# Shaping a nanobody against an actinomycete oxidase-like protein

The surface covered by this nanobody combined several strands with a run of loops and a short helical stretch, placing aromatic rings, acidic side chains and exposed backbone within reach. It belonged to a pyridoxamine 5'-phosphate oxidase N-terminal domain-containing protein from Actinomycetes. All structures and outcomes here were computed rather than measured, and real binding may differ.

Target sequence: MNGEQLSAVARAVIDANFYLTLGTVDETGAPWVSPVYFVTADYRAFYWASKADTRHSRNLATRPDLSIVIFDSRVAVYQGRAVYLTAIGEELTGPDLDAGIDVYNGPAAARGVSALERADVVAPAAYRLYRARAVQHYTLDPDGHDLRVPFQP

Starting nanobody: QVQLVETGGGLVQAGGSLRLSCAASGNFSGIQSMGWFRQAPGKQRELVAAITIDGDTNYADSVKGRFTISRDNTKGSVYLQMNSLKPEDTAVYYCAASVFYRFGVFNKYWGRGTQVTVSS

The predicted pose of the binder on its target:
């Protein structure tokens, strides 16, 4: 399997899943994992909505380094695939929020979910829009070994 | 699912008042905010007023001081008291409800709209 074929398989894993799992770290270094509904258009920026006061949002506000995994846990044994990311996360405000809402809404109709409006993710609303920018992408070794290999999306 | 039904629209003279009501039915216990939007012919739909489950409100500048949004905490109902109406307030008014489900999945429900016409 060449590099473009590997990347295409990894993109298919991302496209087949509605949720990603965030790995965040609190002020003591303790890990916290949080599944969230996500959107990506370019496989480099990943968007989700969460309450500003939930634990993973509080963790992110002080420690923006994230780990992310995307996988389908219901595939047959031995057929597992996953995408892993290291990323930097942030709450979106200002023009970045407007651009992020446009990306977030891109698949809304096809997925049967409603389009987000700015008022839904700014004060006084409890929710915010977040973005993770991928630093490094990994997928599983194409030969089936239990090994993460880097890929370009 | 949540269904929203607006009532209270109609024809009123400038300077008059109307009270819009919106009743939610179905599984409305998860509503985080409700609000009113309006759309005049040839214009984009715009937010008029919104209220959160905690009672925080937001108003368009064009209606501040004239319109008041309120919510019945025990029902899925929202109300818009519209005073000192102007011809520029003429529009179809839509009730909307916003819900974030588990894992942050967003949904927004819209009513069918009620016409408000303000004559001079």
């Amino acid at each position: 399997m060449n590099g473009e074929q590997l990347s295409a398989v990894a993109r298919a894993v991302i496209d087949a899943n509605f949720y990603l799992t965030l790995g965040t770290v609190d002020e003591t270094g303790a890990p916290w994992v949080s599944p969230v509904y996500f959107v990506t258009a370019d496989y480099r920026a990943f968007y989700w909505a969460s309450k500003a006061d939930t634990r993973h949002s509080r963790n992110l506000a002080t420690r923006p380094d994230l780990s992310i995994v995307i996988f389908d846990s219901r595939v047959a044994v031995y057929q597992g695939r996953a995408v892993y990311l290291t990323a930097i996360g942030e709450e979106l405000t200002g023009p970045d929020l407007d651009a992020g809402i446009d990306v977030y809404n891109g698949p809304a109709a096809a997925r049967g979910v409603s389009a987000l409006e700015r008022a839904d993710v700014v004060a006084p609303a409890a929710y915010r829009l977040y973005r993770a920018r991928a630093v490094q992408h990994y997928t599983l070794d194409p030969d089936g070994h239990d090994l993460r290999v880097p890929f370009q999306p | 699912q949540v269904q929203l039904v607006e009532t209270g629209g109609g024809l009123v003279q400038a300077g008059g008042s109307l009270r819009l009501s919106c009743a939610a039915s179905g599984n409305f216990s998860g509503i985080q905010s409700m609000g009113w939007f309006r759309q005049a012919p040839g214009k984009q739909r715009e937010l008029v007023a919104a209220i959160t489950i905690d009672g925080d409100t937001n108003y368009a500048d064009s209606v501040k001081g004239r319109f008041t949004i309120s919510r019945d905490n025990t029902k899925g109902s929202v109300y818009l008291q519209m005073n000192s109406l102007k011809p520029e307030d003429t529009a179809v008014y839509y009730c909307a409800a916003s819900v974030f489900y588990r894992f942050g999945v967003f949904n927004k429900y819209w009513g069918r709209g009620t016409q408000v016409t303000v004559s001079s």

Numbering runs sequentially along each chain, without an antibody scheme. Initially, the binder's CDR3 loop supplied most of the interface: F100 lay against target A49, L116, D120 and Y127, F103 met the strands around target Y37, and F106 through K108 followed the target from S114 to D120.

## Round 1: Q32N and N107Q

Together, Q32N and N107Q made for a better predicted binder. In CDR1, Q32 had lacked a steady partner, whereas the shorter asparagine hydrogen-bonded to the backbone of target D120. In CDR3, Q107 kept the bond to target S114 and also reached the backbone of G112, while binder F106 gained a backbone bond to S114. Either mutation could have been responsible, and both entered the working design.

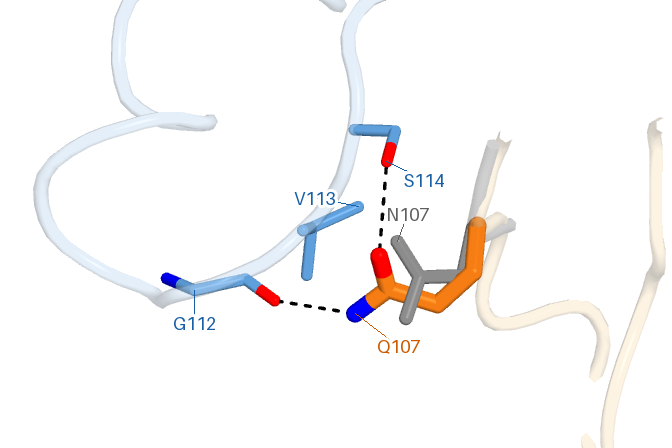
N107Q, with the old side chain in gray, the new one in orange, and target G112, V113 and S114 in blue. The close-ups each come from a single predicted structure, whose polar contacts are dashed; only those that persist from model to model count as bonds in the text.

## Round 2: N32Y and D56H

Next came N32Y with D56H. The predicted verdict was a loss. Y32 kept the bond to target D120's backbone and added packing against A125, while H56 in CDR2 rested on target P124 as the aspartate had. These contacts did not explain the decline, and the pair was dropped.

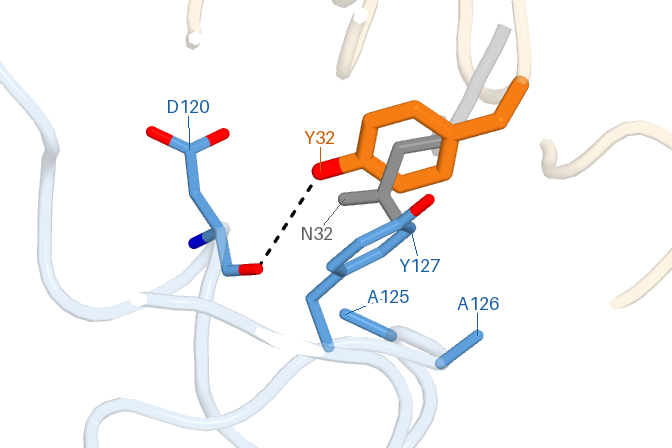
N32Y beside target D120, A125, A126 and Y127.

## Round 3: N58A

With N58A introduced, predicted binding held about steady. This CDR2 asparagine had no consistent target contact, and alanine only grazed target P124, so there was probably little to lose or gain. The working design kept N58.

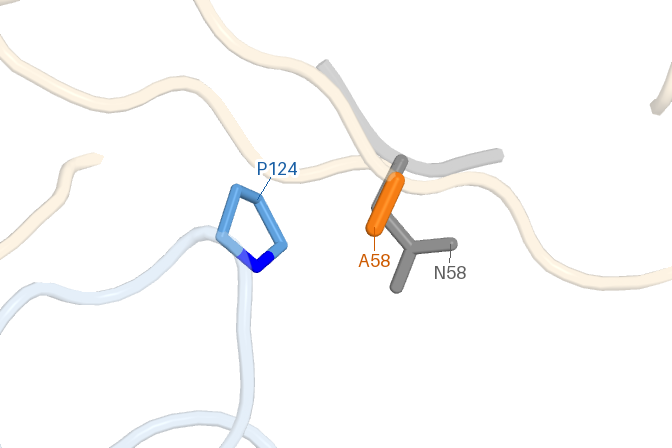
N58A near target P124.

## Round 4: F103D

For predicted binding, F103D was harmful. The CDR3 phenylalanine had covered target Y19, P35 and V36. Aspartate preserved the backbone hydrogen bond with target Y37 but packed only against Y19. A small, charged group was probably a poor match for this largely nonpolar patch, and F103 stayed.

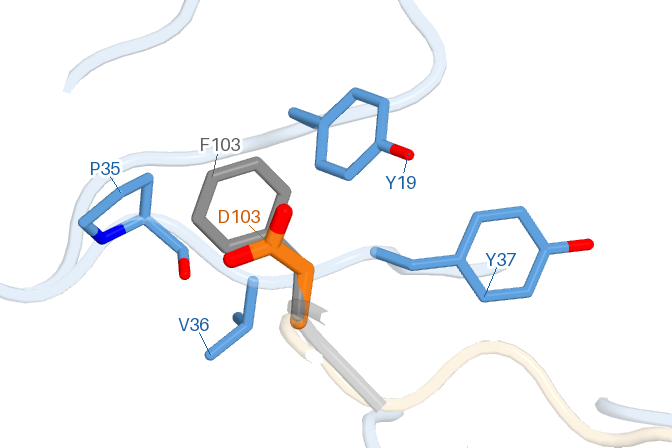
F103D with target Y19, P35, V36 and Y37.

## Round 5: F106R and K108R

F106R and K108R made for a far worse binder in the prediction. F106 had lain across target S114, A115, L116 and D120. R106 formed salt bridges with target E117 and D120 but gave up the packing on S114 and A115, while R108 lost lysine's bridge to D120. New charge pairs apparently could not replace the original fit, though the blame could not be divided. Neither mutation was kept.

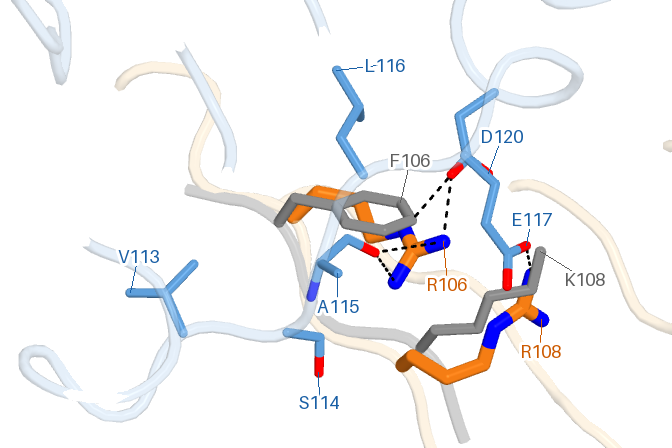
F106R and K108R along target V113 to E117 and D120.

## Round 6: F106A and Q107W

For F106A with Q107W, the computed verdict was a heavy loss. The variant could not be placed reliably on the target, so its contacts were unknown. Removing the ring that covered target L116 could have been responsible, as could putting bulky tryptophan where glutamine had bonded to target G112 and S114. The working design stood.

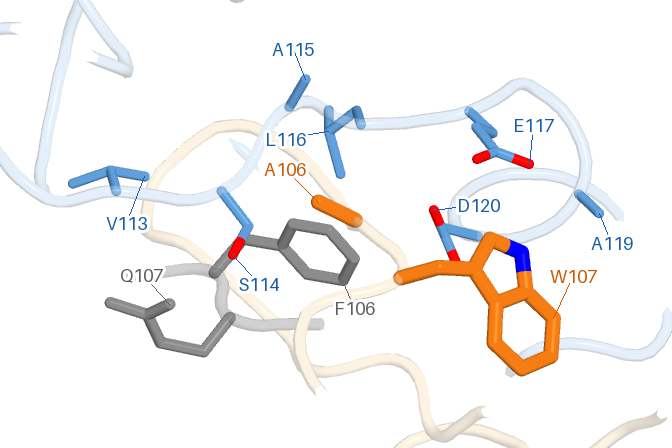
F106A and Q107W laid onto the earlier design's pose, near target S114, A115, L116 and D120.

## Round 7: G104E

Introducing G104E led to much looser predicted binding. This CDR3 glycine had only brushed the target's Y37, A49 and Y104. Glutamate hydrogen-bonded to target S50 and Y127, but binder F106 lost its backbone bond to target S114, and Q107 its bond to target G112. Accommodating a side chain may have displaced the loop, and the mutation was discarded.

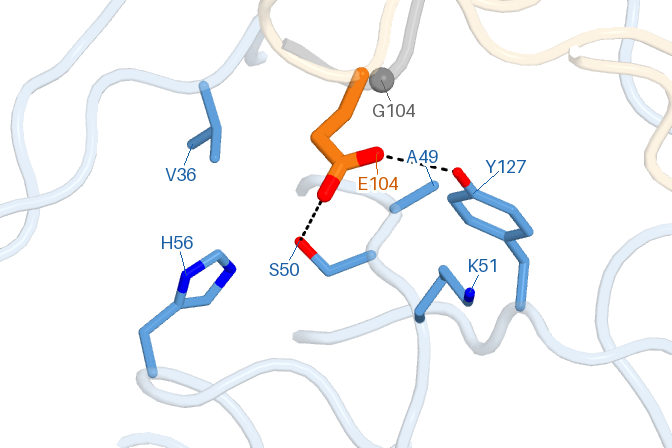
G104E among target V36, A49, S50 and Y127.

## Round 8: G104P

G104P was detrimental to modelled binding. Proline packed against target A49 and Y127, where glycine had made little contact, but binder F100 lost its hold on A49 and N32 its bond to target D120. Both replacements thus disturbed other contacts, suggesting that glycine's small size or backbone freedom mattered. G104 remained.

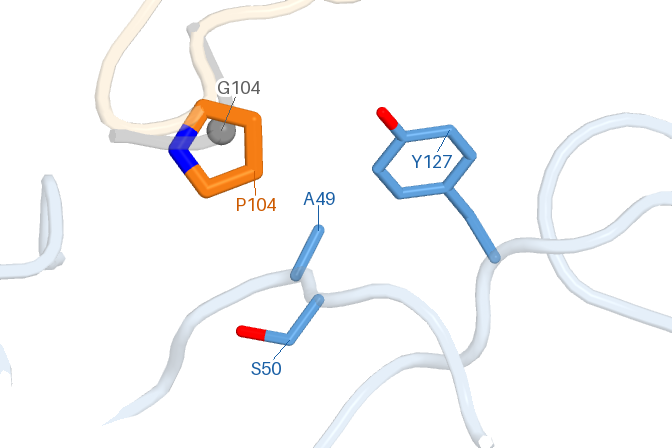
G104P beside target A49, S50 and Y127.

## Round 9: T52S

T52S made for a better predicted binder. In CDR2, serine sat against target P124 just as threonine had. The differences lay elsewhere: binder N32 gained packing on target A125 and Y127 and a bond to Y127's backbone, while binder D56 left P124. Shedding a methyl group may have let the neighboring loop settle closer. S52 joined the working design.

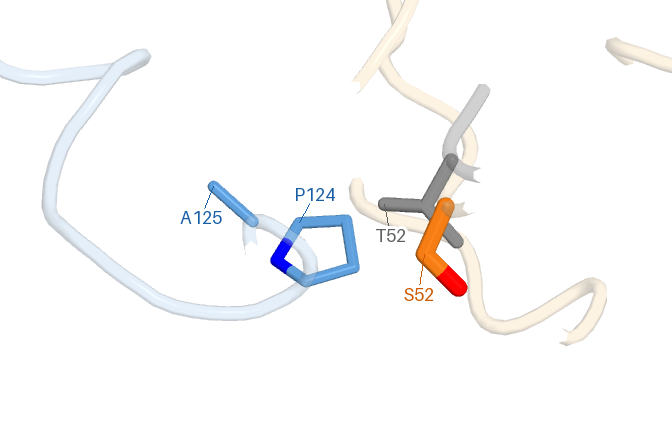
T52S next to target P124 and A125.

## Round 10: S33V

The next mutation was S33V, and the predicted verdict was a gain. This CDR1 serine had packed against target A125 alone, whereas valine covered P124 too. A compact hydrophobic branch plausibly suited those nonpolar residues, outweighing a lost backbone hydrogen bond from binder G104 to target Y104. V33 was carried forward.

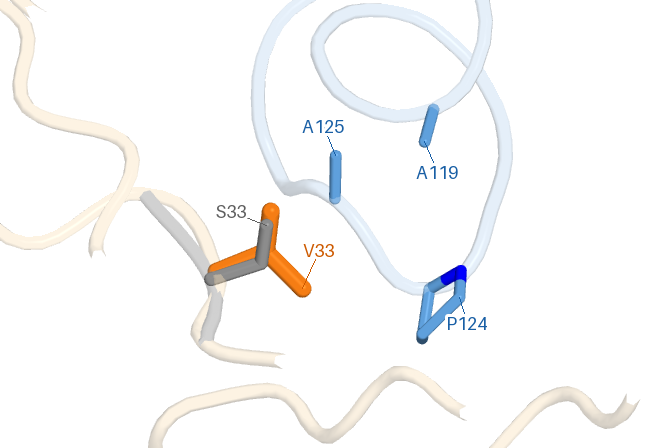
S33V with target A119, P124 and A125.

## Round 11: N58D

With N58D in place, expected binding stayed about the same. Binder N58 by now rested against target P124, and the similarly shaped aspartate did likewise. The added charge seemed to matter little, and the working design was unchanged.

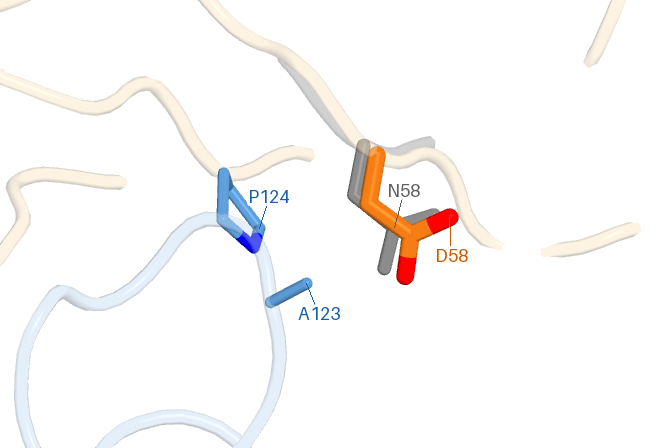
N58D beside target A123 and P124.

## Round 12: A50S

For predicted binding, A50S was largely inconsequential. Both small side chains at this CDR2 position packed against target P124, although binder V33 lost its contact with that proline in the variant. The extra hydroxyl found no bonding partner on the target, and A50 was retained.

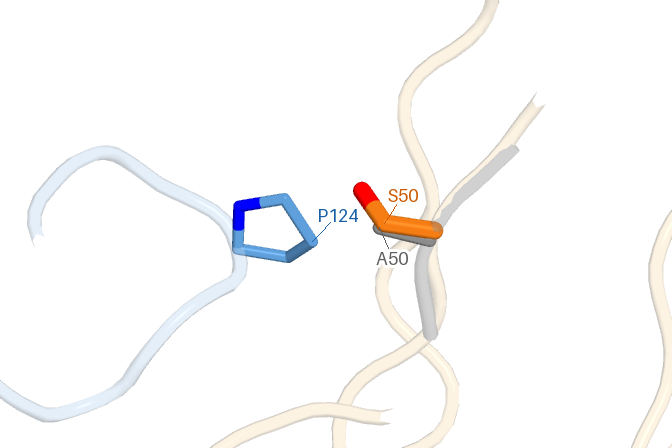
A50S near target P124.

## Round 13: A50L and K108D

A50L and K108D made for a far worse predicted binder, with no trustworthy placement on the target. K108 had formed salt bridges with target E117 and D120, so aspartate would probably be repelled there. Leucine might also have crowded target P124, where alanine had fitted. The two effects could not be separated, and both mutations were dropped.

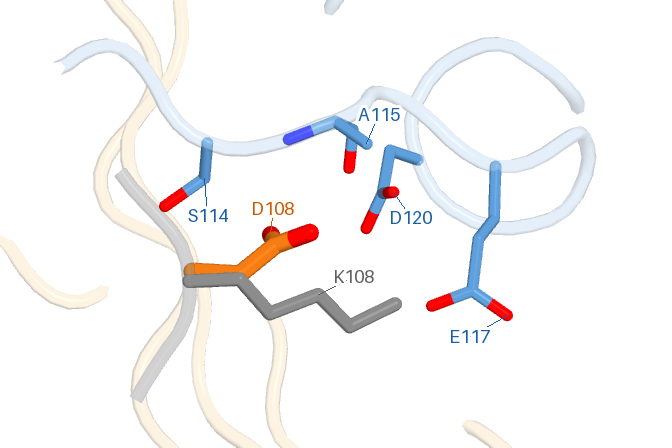
K108D laid onto the earlier design's pose, with target S114, A115, E117 and D120.

## Round 14: N32D

On N32D, the computed verdict was a loss. Binder N32 had hydrogen-bonded to the backbone of target D120, A126 and Y127, but aspartate held only A126. Asparagine's amide can both donate and accept hydrogen bonds, whereas a carboxylate only accepts, which likely explained the smaller network. N32 stayed.

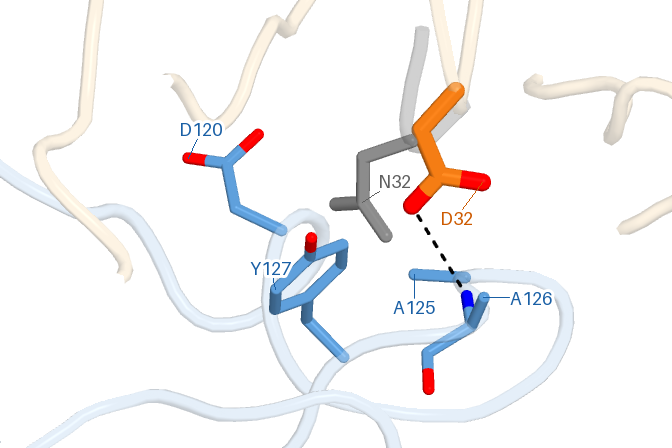
N32D among target D120, A125, A126 and Y127.

## Round 15: N32Y

When N32Y was introduced alone, predicted binding became far looser. Tyrosine retained the bond to target D120 and the packing on A125 and Y127, but lost the bonds to the backbone of A126 and Y127. Binder V33 also slipped off target P124. The ring seemed unable to stand in for a compact amide, and it was not kept.

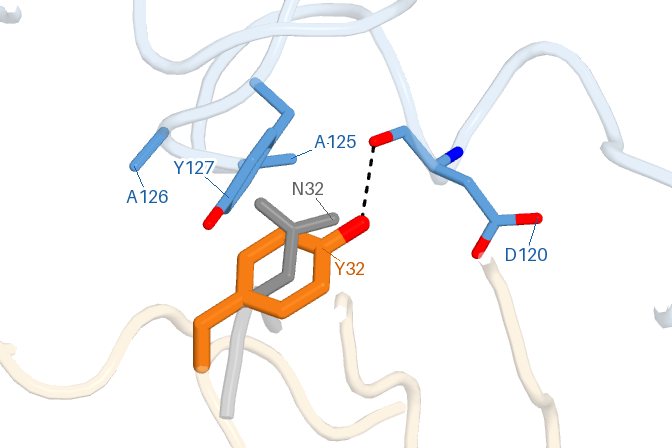
N32Y with target D120 and A125 through Y127.

## Round 16: S98Q and F103M

S98Q with F103M was very harmful to modelled binding. In CDR3, Q98 kept serine's hydrogen bond to target D120 and added packing and a bond to its backbone, while M103 reproduced phenylalanine's contacts. Binder N32, however, lost its bonds to target D120 and A126 and its packing on A125. Glutamine may have pushed N32 aside, though a cost from methionine could not be excluded. Neither was adopted.

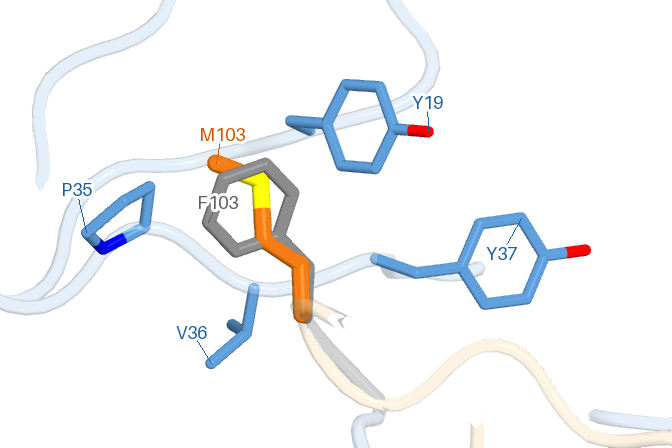
F103M against target Y19, P35, V36 and Y37.

## Round 17: N58P

N58P made for a far worse predicted binder. Proline still touched target P124, but binder V33 lost that contact, framework R45 lost its salt bridge to target E117, and framework L47 left target A119. Since alanine and aspartate had been tolerated, proline's backbone constraints were the likely cause. The working design kept N58.

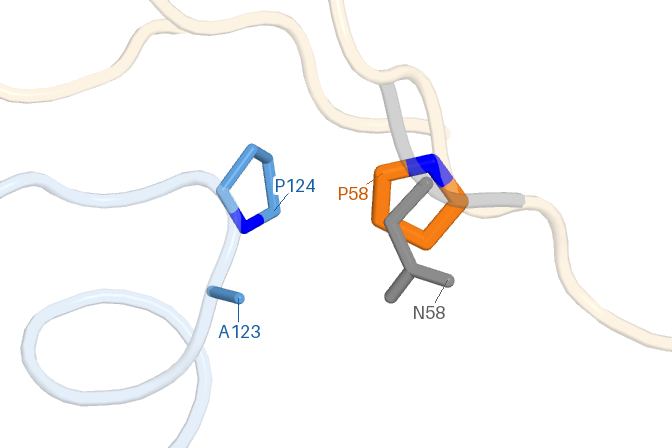
N58P beside target A123 and P124.

## What this target wants from a binder

The best design carried Q32N, S33V, T52S and N107Q. It was predicted to bind far better than the starting nanobody, with a confidently modelled interface.

Final sequence: QVQLVETGGGLVQAGGSLRLSCAASGNFSGINVMGWFRQAPGKQRELVAAISIDGDTNYADSVKGRFTISRDNTKGSVYLQMNSLKPEDTAVYYCAASVFYRFGVFQKYWGRGTQVTVSS

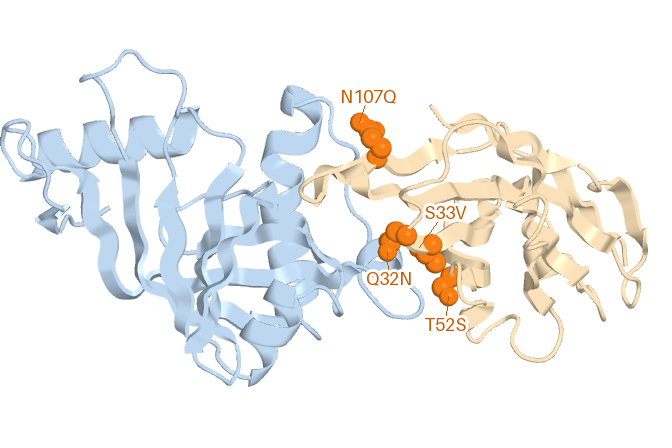
The final complex, with the target in pale blue, the binder in pale orange and side chains that differ from the start as orange spheres.

In the binder's CDR3, the predictions favored keeping phenylalanine at 103 over target Y19, P35 and V36, and glycine at 104. F100 and F106 covered target L116, Q107 bonded to target G112 and S114, S98 met target D120, and positively charged K108 bridged target E117 and D120. Support for these was less direct, since F100 was never varied and the others changed only in pairs.

Around target P124 to Y127, the predictions favored compact binder residues: asparagine at 32 to bond with exposed backbone, valine at 33 for nonpolar packing, and serine at 52. Alanine or serine served at 50, and 58 accepted asparagine, alanine or aspartate.

They disfavored acidic side chains at binder positions 32, 103, 104 and probably 108, tyrosine at 32, and proline at 58 or 104. Extra local contacts tended not to pay when they came at the expense of established hydrogen bonds nearby.